Student: An acidic aspartate sits on a helix of our target, a bacterial TfoX/Sxy family protein, facing a nanobody.

The target sequence: MAWKKPPESLIKAFLAALPDDPQAQRRKMFGFPCCFVNGQMFTGVHQDSVVVRLPQEQRDELIASGGAPFVPMPGRTMKEYIVVPVALQSDPAGLALWISKAFDYARSLPPKAATNPGGPRAAPRRRPVLPS

The starting nanobody: QVQLQESGGGLVQPGGSLRLSCAASGFTSSIYLMRWYRQAPGEEREFVAFILIRNNRTNYADSVKGRFTISRDNGKNTLYLQMNSLKPEDTAVYFCVATTSSYPSSWGQGTQVTVSS

Folding the sequences together gives this model.
């Protein structure tokens, strides 16, 4: 039982906390709501938790408040992501504040060059050939 | 599931030292974060310190920085809190907390630290 279905109340709280900004692109990944800016996921729902992408000082602040490193699979730590404290998930103002911090952080990351216009492209079907 | 057992609490005079231990058992290989919290009577729980298992990076509350040191045994499932220069304000029940991929964190039962002359 590694995977939990998100409660409907968590999904509702998450969606209500997302930035009202045209740059914040709401998507679903594997059926879970998430949000992107400049191709960068800054927040999403994973199982029964909300995760946010943050710089180290803010990650440490959330860990101190009861958050945790995001480890979606054993041995796979998503370095810049934190599972927010459970108490934050029932605090609409606090959740919105931290999602806004994650949005600001992801916007501040170097974007892809201007010659990489937005939107997904069909990827080549060929896999890379490993050197020998 | 992880089980935690704290020990090392007790009565100590101001300026003294104590070393708290927390032994973890069960599915301890999935632990990614360990913390100490404390709670004085009538107050909310207060963060004390954490250690990330991946790289042993630590962090402390300002109120204990420079006086307390969080550490763990290499390859063992024991967390420590070395508390030096203790003050009456450090009087509290101290909790060990372990976090795995599952969220909720596992909590110990706590150990009492009393700093009084």
């Amino acid at each position: 039982m590694a995977w939990k279905k998100p409660p409907e109340s968590l999904i509702k709280a998450f969606l209500a906390a997302l930035p009202d900004d045209p740059q914040a692109q709401r998507r679903k990944m594997f059926g879970f709501p998430c949000c992107f800016v400049n191709g960068q996921m800054f927040t999403g729902v994973h199982q029964d938790s909300v995760v946010v992408r943050l710089p180290q000082e803010q990650r440490d602040e959330l860990i101190a408040s009861g958050g945790a490193p995001f480890v979606p699979m054993p041995g796979r730590t998503m370095k810049e992501y934190i599972v927010v404290p459970v108490a934050l998930q029932s605090d609409p103002a606090g959740l919105a504040l931290w999602i806004s911090k994650a949005f600001d952080y992801a916007r501040s990351l170097p974007p892809k060059a201007a010659t990489n216009p937005g939107g997904p492209r069909a990827a080549p079907r060929r896999r890379p050939v490993l050197p020998s | 599931q992880v089980q935690l057992q704290e020990s090392g609490g007790g009565l100590v005079q101001p300026g003294g030292s104590l070393r708290l231990s927390c032994a973890a058992s069960g599915f301890t290989s999935s632990i990614y974060l360990m913390r100490w919290y404390r709670q004085a009577p009538g107050e909310e729980r207060e963060f004390v310190a954490f250690i990330l298992i991946r790289n042993n990076r630590t962090n402390y509350a300002d109120s204990v920085k420079g006086r307390f040191t969080i550490s763990r045994d290499n390859g063992k499932n024991t967390l420590y809190l070395q508390m030096n220069s203790l003050k009456p304000e450090d009087t509290a029940v101290y909790f060990c907390v372990a976090t795995t991929s599952s969220y909720p964190s596992s909590w110990g039962q706590g150990t009492q630290v009393t700093v009084s002359s």

Tutor: That aspartate is D60, numbering each chain sequentially rather than by an antibody scheme. The site follows its helix through I63 and A64 into a loop bearing P69 and V71. All structures and outcomes here come from computation, not experiment.

Student: What happens with L33->A + N59->F? The binder's L33, in CDR1, rests on target I63 and P69, while its N59, in CDR2, only grazes D60.

Tutor: The calculation strongly disfavors this candidate and gives no reliable pose. Alanine may leave a hydrophobic gap, or phenylalanine may crowd the aspartate; the pair cannot tell us which.

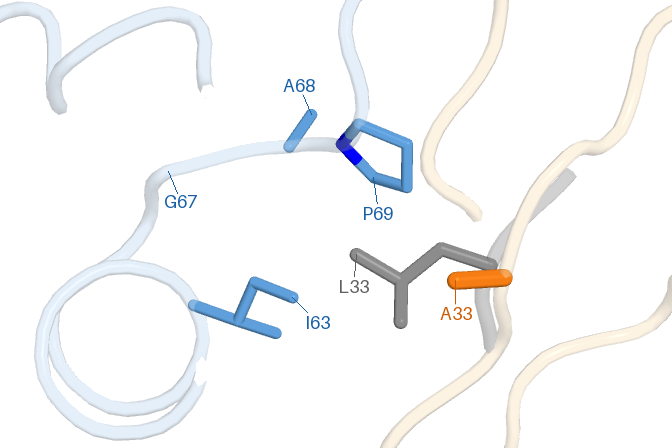
L33->A overlaid on the parent's pose by target I63, G67, A68 and P69, with the old side chain gray, the new orange and the target blue. These views use one predicted model apiece and draw its polar contacts as dashes; only those that persist from model to model count as bonds in the text.

Student: And R57->T? This CDR2 arginine lies against target Q56 and forms a salt bridge with D60.

Tutor: Predicted binding is much weaker, and the placement becomes uncertain. Threonine is short and neutral, so it presumably cannot replace that bridge.

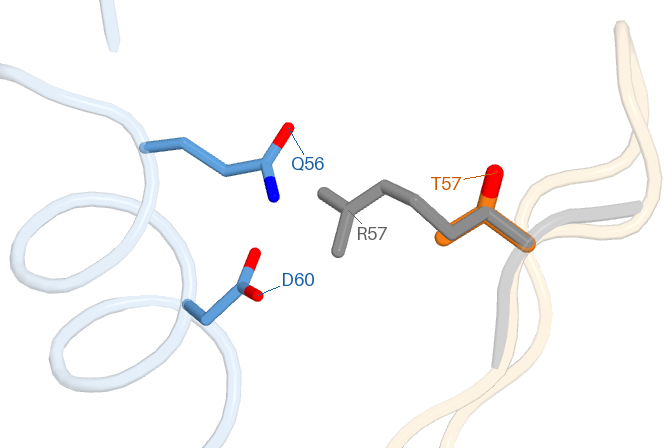
R57->T overlaid on the parent's pose, with target Q56 and D60.

Student: Suppose the same arginine gives way to a larger polar residue than threonine, R57->Y?

Tutor: It comes out far behind in the prediction, with no dependable pose. Tyrosine can donate a hydrogen bond, but its bulky, uncharged ring may fit poorly beside D60.

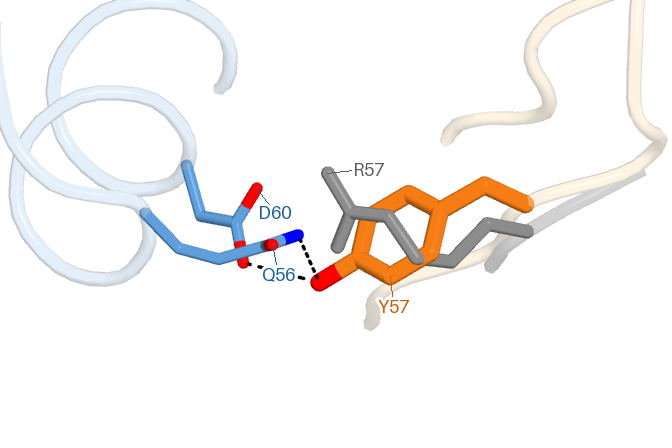
R57->Y beside target Q56 and D60.

Student: How about Y32->R in CDR1, where the tyrosine leans on target V71?

Tutor: Predicted binding is about unchanged, so the parent sequence stays. Arginine also touches V71, suggesting that its long aliphatic stem can stand in for the ring.

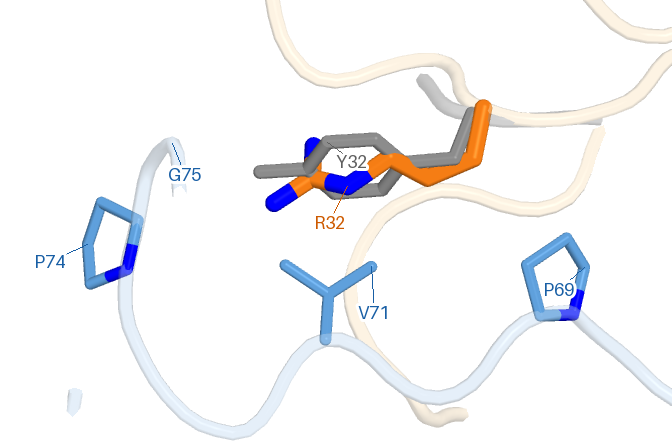
Y32->R near target P69, V71, P74 and G75.

Student: Y32->I + L33->Q changes the residue on target V71 together with the one on I63 and P69. How does it fare?

Tutor: It is heavily disfavored by the calculation, which settles on no trustworthy pose. A polar amide on a hydrophobic patch is a plausible cause, though neither substitution is isolated.

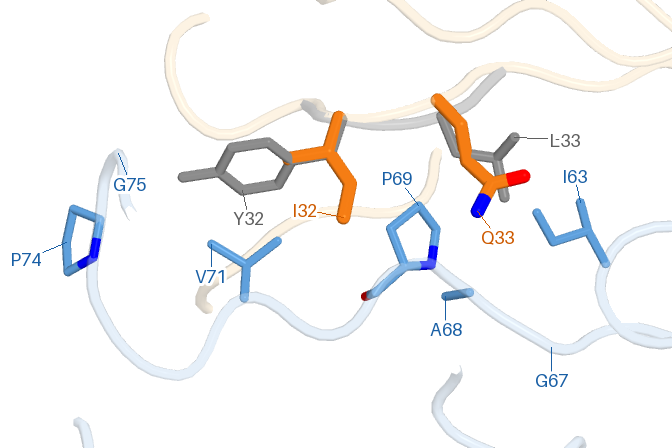
Y32->I + L33->Q overlaid on the parent's pose, with target I63, G67, A68, P69, V71, P74 and G75.

Student: The binder's R35, in CDR1, touches target G66 and hydrogen-bonds to the backbone of I63 and G67. What does R35->I do?

Tutor: Predicted binding weakens greatly, leaving no convincing pose. Backbone carbonyls at the end of a helix welcome hydrogen-bond donors, and isoleucine's side chain has none, which probably explains the loss.

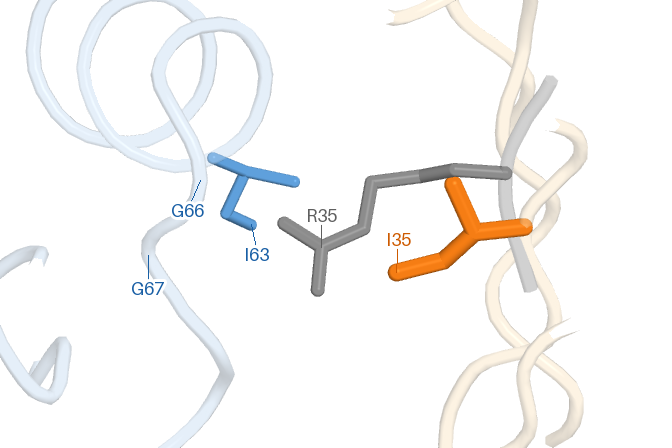
R35->I near target I63, G66 and G67.

Student: What about N59->Q, at the binder asparagine that just brushes target D60?

Tutor: That candidate falls far behind in the prediction and cannot be placed reliably. So faint a contact hardly explains it, although the extra methylene might misplace the amide.

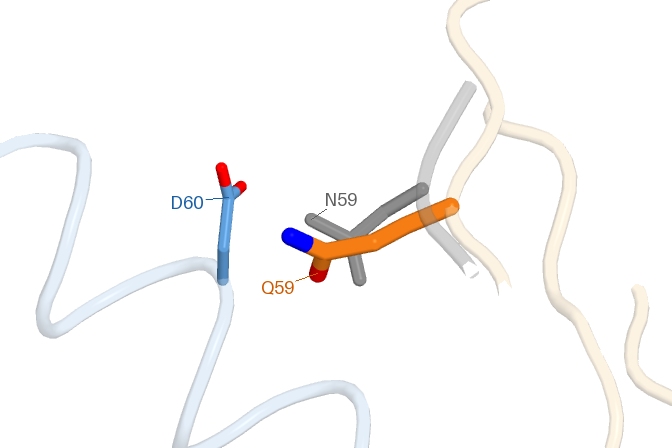
N59->Q beside target D60.

Student: Take Y32->V + R57->H, replacing the ring on target V71 and the arginine paired with Q56 and D60.

Tutor: The calculation strongly favors it, and it becomes the parent sequence. V32 rests on P69, while H57 lies against Q56 and D60 and hydrogen-bonds to both. In CDR2, the binder's L52 gains contact with target P69, and its R54 with T77. A smaller residue at 32 may let the loops settle closer, but this candidate alone cannot apportion the credit.

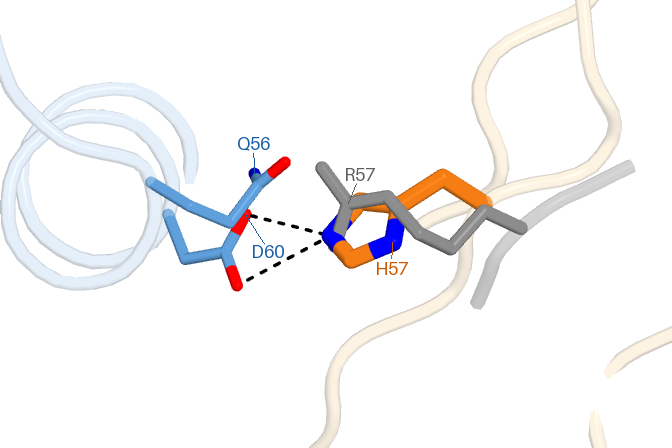
R57->H beside target Q56 and D60.

Student: With that valine on target P69, what does V32->L give?

Tutor: Predicted binding is weaker, so valine stays. Leucine reaches both P69 and V71, but two CDR3 contacts disappear: binder S101 with target V71, and binder Y103 with target A68. The longer side chain may nudge that loop away.

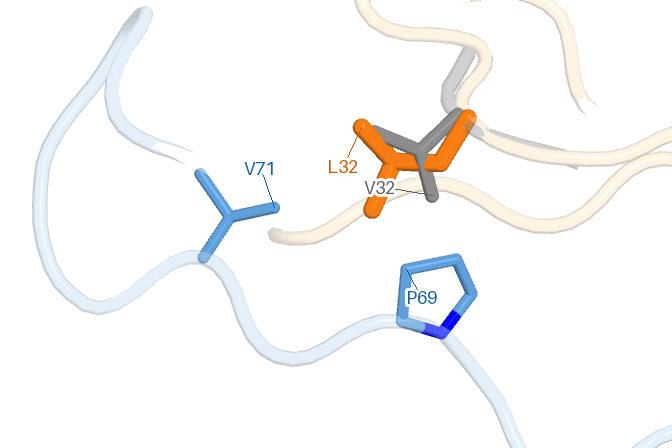
V32->L beside target P69 and V71.

Student: And F50->S? This CDR2 phenylalanine covers target D60 and I63.

Tutor: It comes out a long way behind in the prediction, with its docking unresolved. Serine likely leaves bare the stretch of helix that the ring covers.

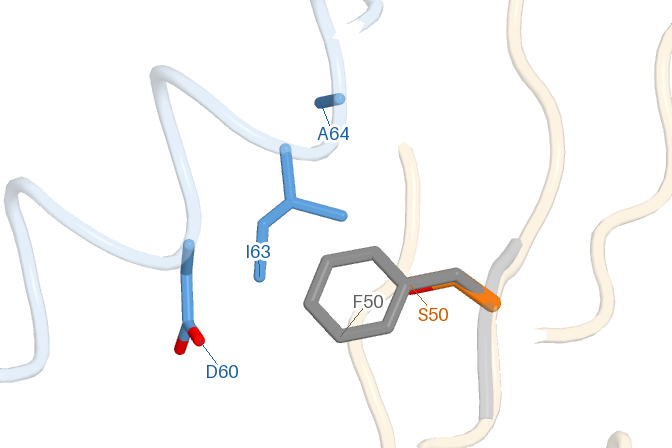
F50->S overlaid on the parent's pose, with target D60, I63 and A64.

Student: What does H57->R do, given the histidine's hydrogen bonds to target Q56 and D60?

Tutor: Predicted binding is stronger, making this the parent sequence. Arginine lies against Q56 and restores the D60 salt bridge. That apparently outweighs its nearness to the target's positive R59 and the loss of binder L52's contact with P69. Only Y32->V now differs from the start, so valine can take credit for the gain over that design.

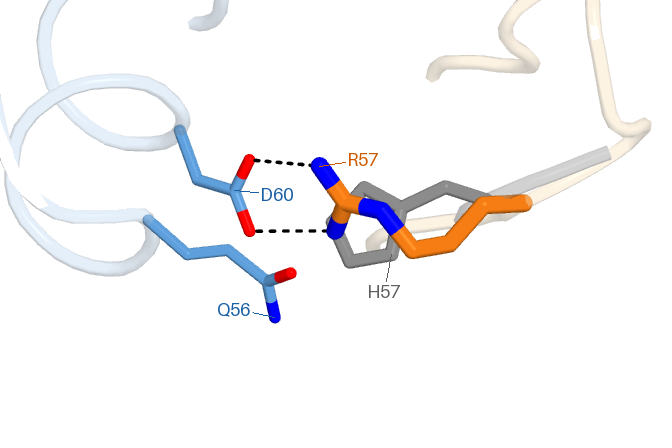
H57->R beside target Q56 and D60.

Student: The binder's L33 now touches target I63, A68 and P69. How does L33->V compare?

Tutor: The calculation disfavors it by a wide margin and yields no secure pose. Valine is hydrophobic too, but probably too short to span helix and loop.

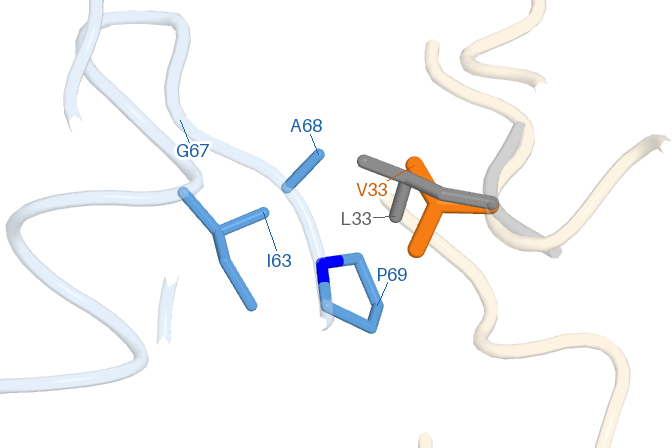
L33->V overlaid on the parent's pose, with target I63, G67, A68 and P69.

Student: What of R54->L, where the binder's arginine rests on target T77?

Tutor: It comes out behind in the prediction. Leucine only skims T77 and K79, so this polar edge seems to suit arginine's longer reach.

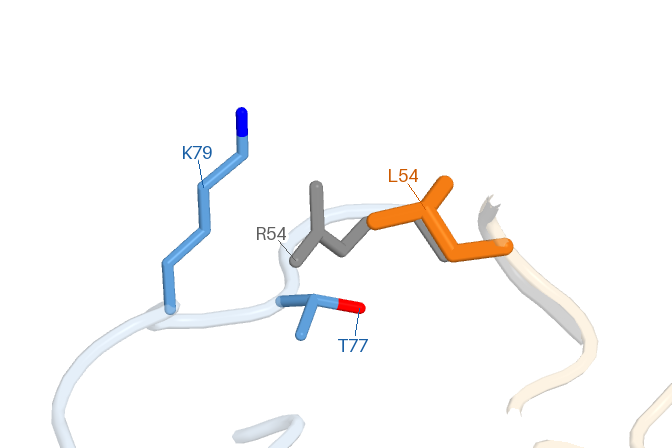
R54->L near target T77 and K79.

Student: And F50->K, putting a positive charge in place of the ring on target D60 and I63?

Tutor: Predicted binding is far weaker, with no credible pose. Lysine could in principle pair with D60, but like serine it lacks a broad hydrophobic face for I63.

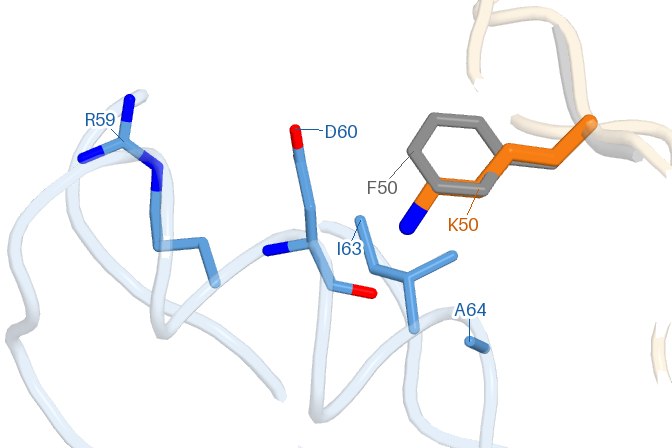
F50->K overlaid on the parent's pose, with target R59, D60, I63 and A64.

Student: Consider R57->A + S102->Q. The arginine bridges to target D60, while the CDR3 serine has no consistent partner.

Tutor: This pair is strongly disfavored by the calculation, and its pose is uncertain. Losing the bridge would fit the other results at 57, though the glutamine may contribute.

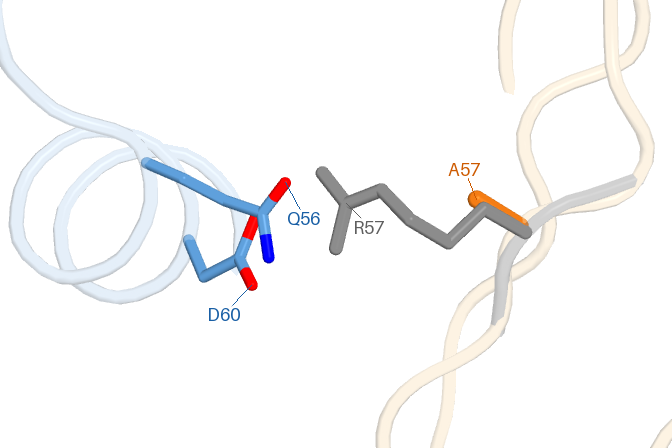
R57->A overlaid on the parent's pose, with target Q56 and D60.

Student: With V32 in place, what does R57->Y do to the arginine's position by target Q56, R59 and D60?

Tutor: The candidate lands far behind in the prediction, again without a reliable pose. Valine evidently does not compensate. Histidine is tolerated here, so perhaps the site needs either a positive charge or a compact donor that reaches D60.

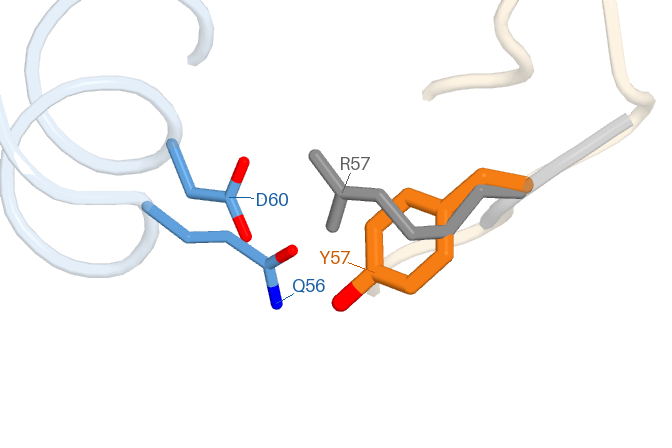
R57->Y overlaid on the parent's pose, with target Q56 and D60.

Student: Which design is best overall?

Tutor: The one carrying just Y32->V. Its predicted binding is much stronger than the start's, and its interface is modelled with confidence.

Its sequence: QVQLQESGGGLVQPGGSLRLSCAASGFTSSIVLMRWYRQAPGEEREFVAFILIRNNRTNYADSVKGRFTISRDNGKNTLYLQMNSLKPEDTAVYFCVATTSSYPSSWGQGTQVTVSS

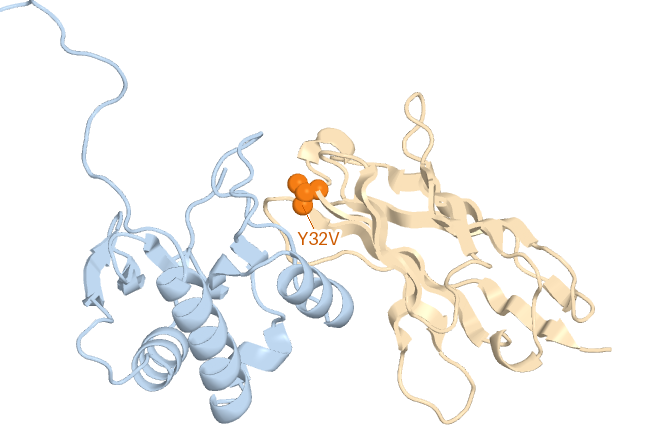
The whole final complex, with the target pale blue, the binder pale orange and the side chain changed by Y32->V as orange spheres.

Student: So what does this target want from a binder?

Tutor: Around target D60, the predictions favor polar partners: binder R57 for the salt bridge, and N59, which hydrogen-bonds to D60 in the final model. Over target I63, A68 and P69 they favor hydrophobic cover from binder F50 and L33, with a compact valine at 32 against P69. Binder R35 supplies hydrogen bonds to the backbone of I63 and G67, and R54 reaches T77. The framework's Y37 and F47 meet target A64, and S101 meets V71, though none of those three is varied.

The predictions argue against shortening L33, replacing F50 with a small or charged residue, lengthening N59 or V32, trading R35 or R54 for a branched hydrophobe, and putting threonine or tyrosine at 57.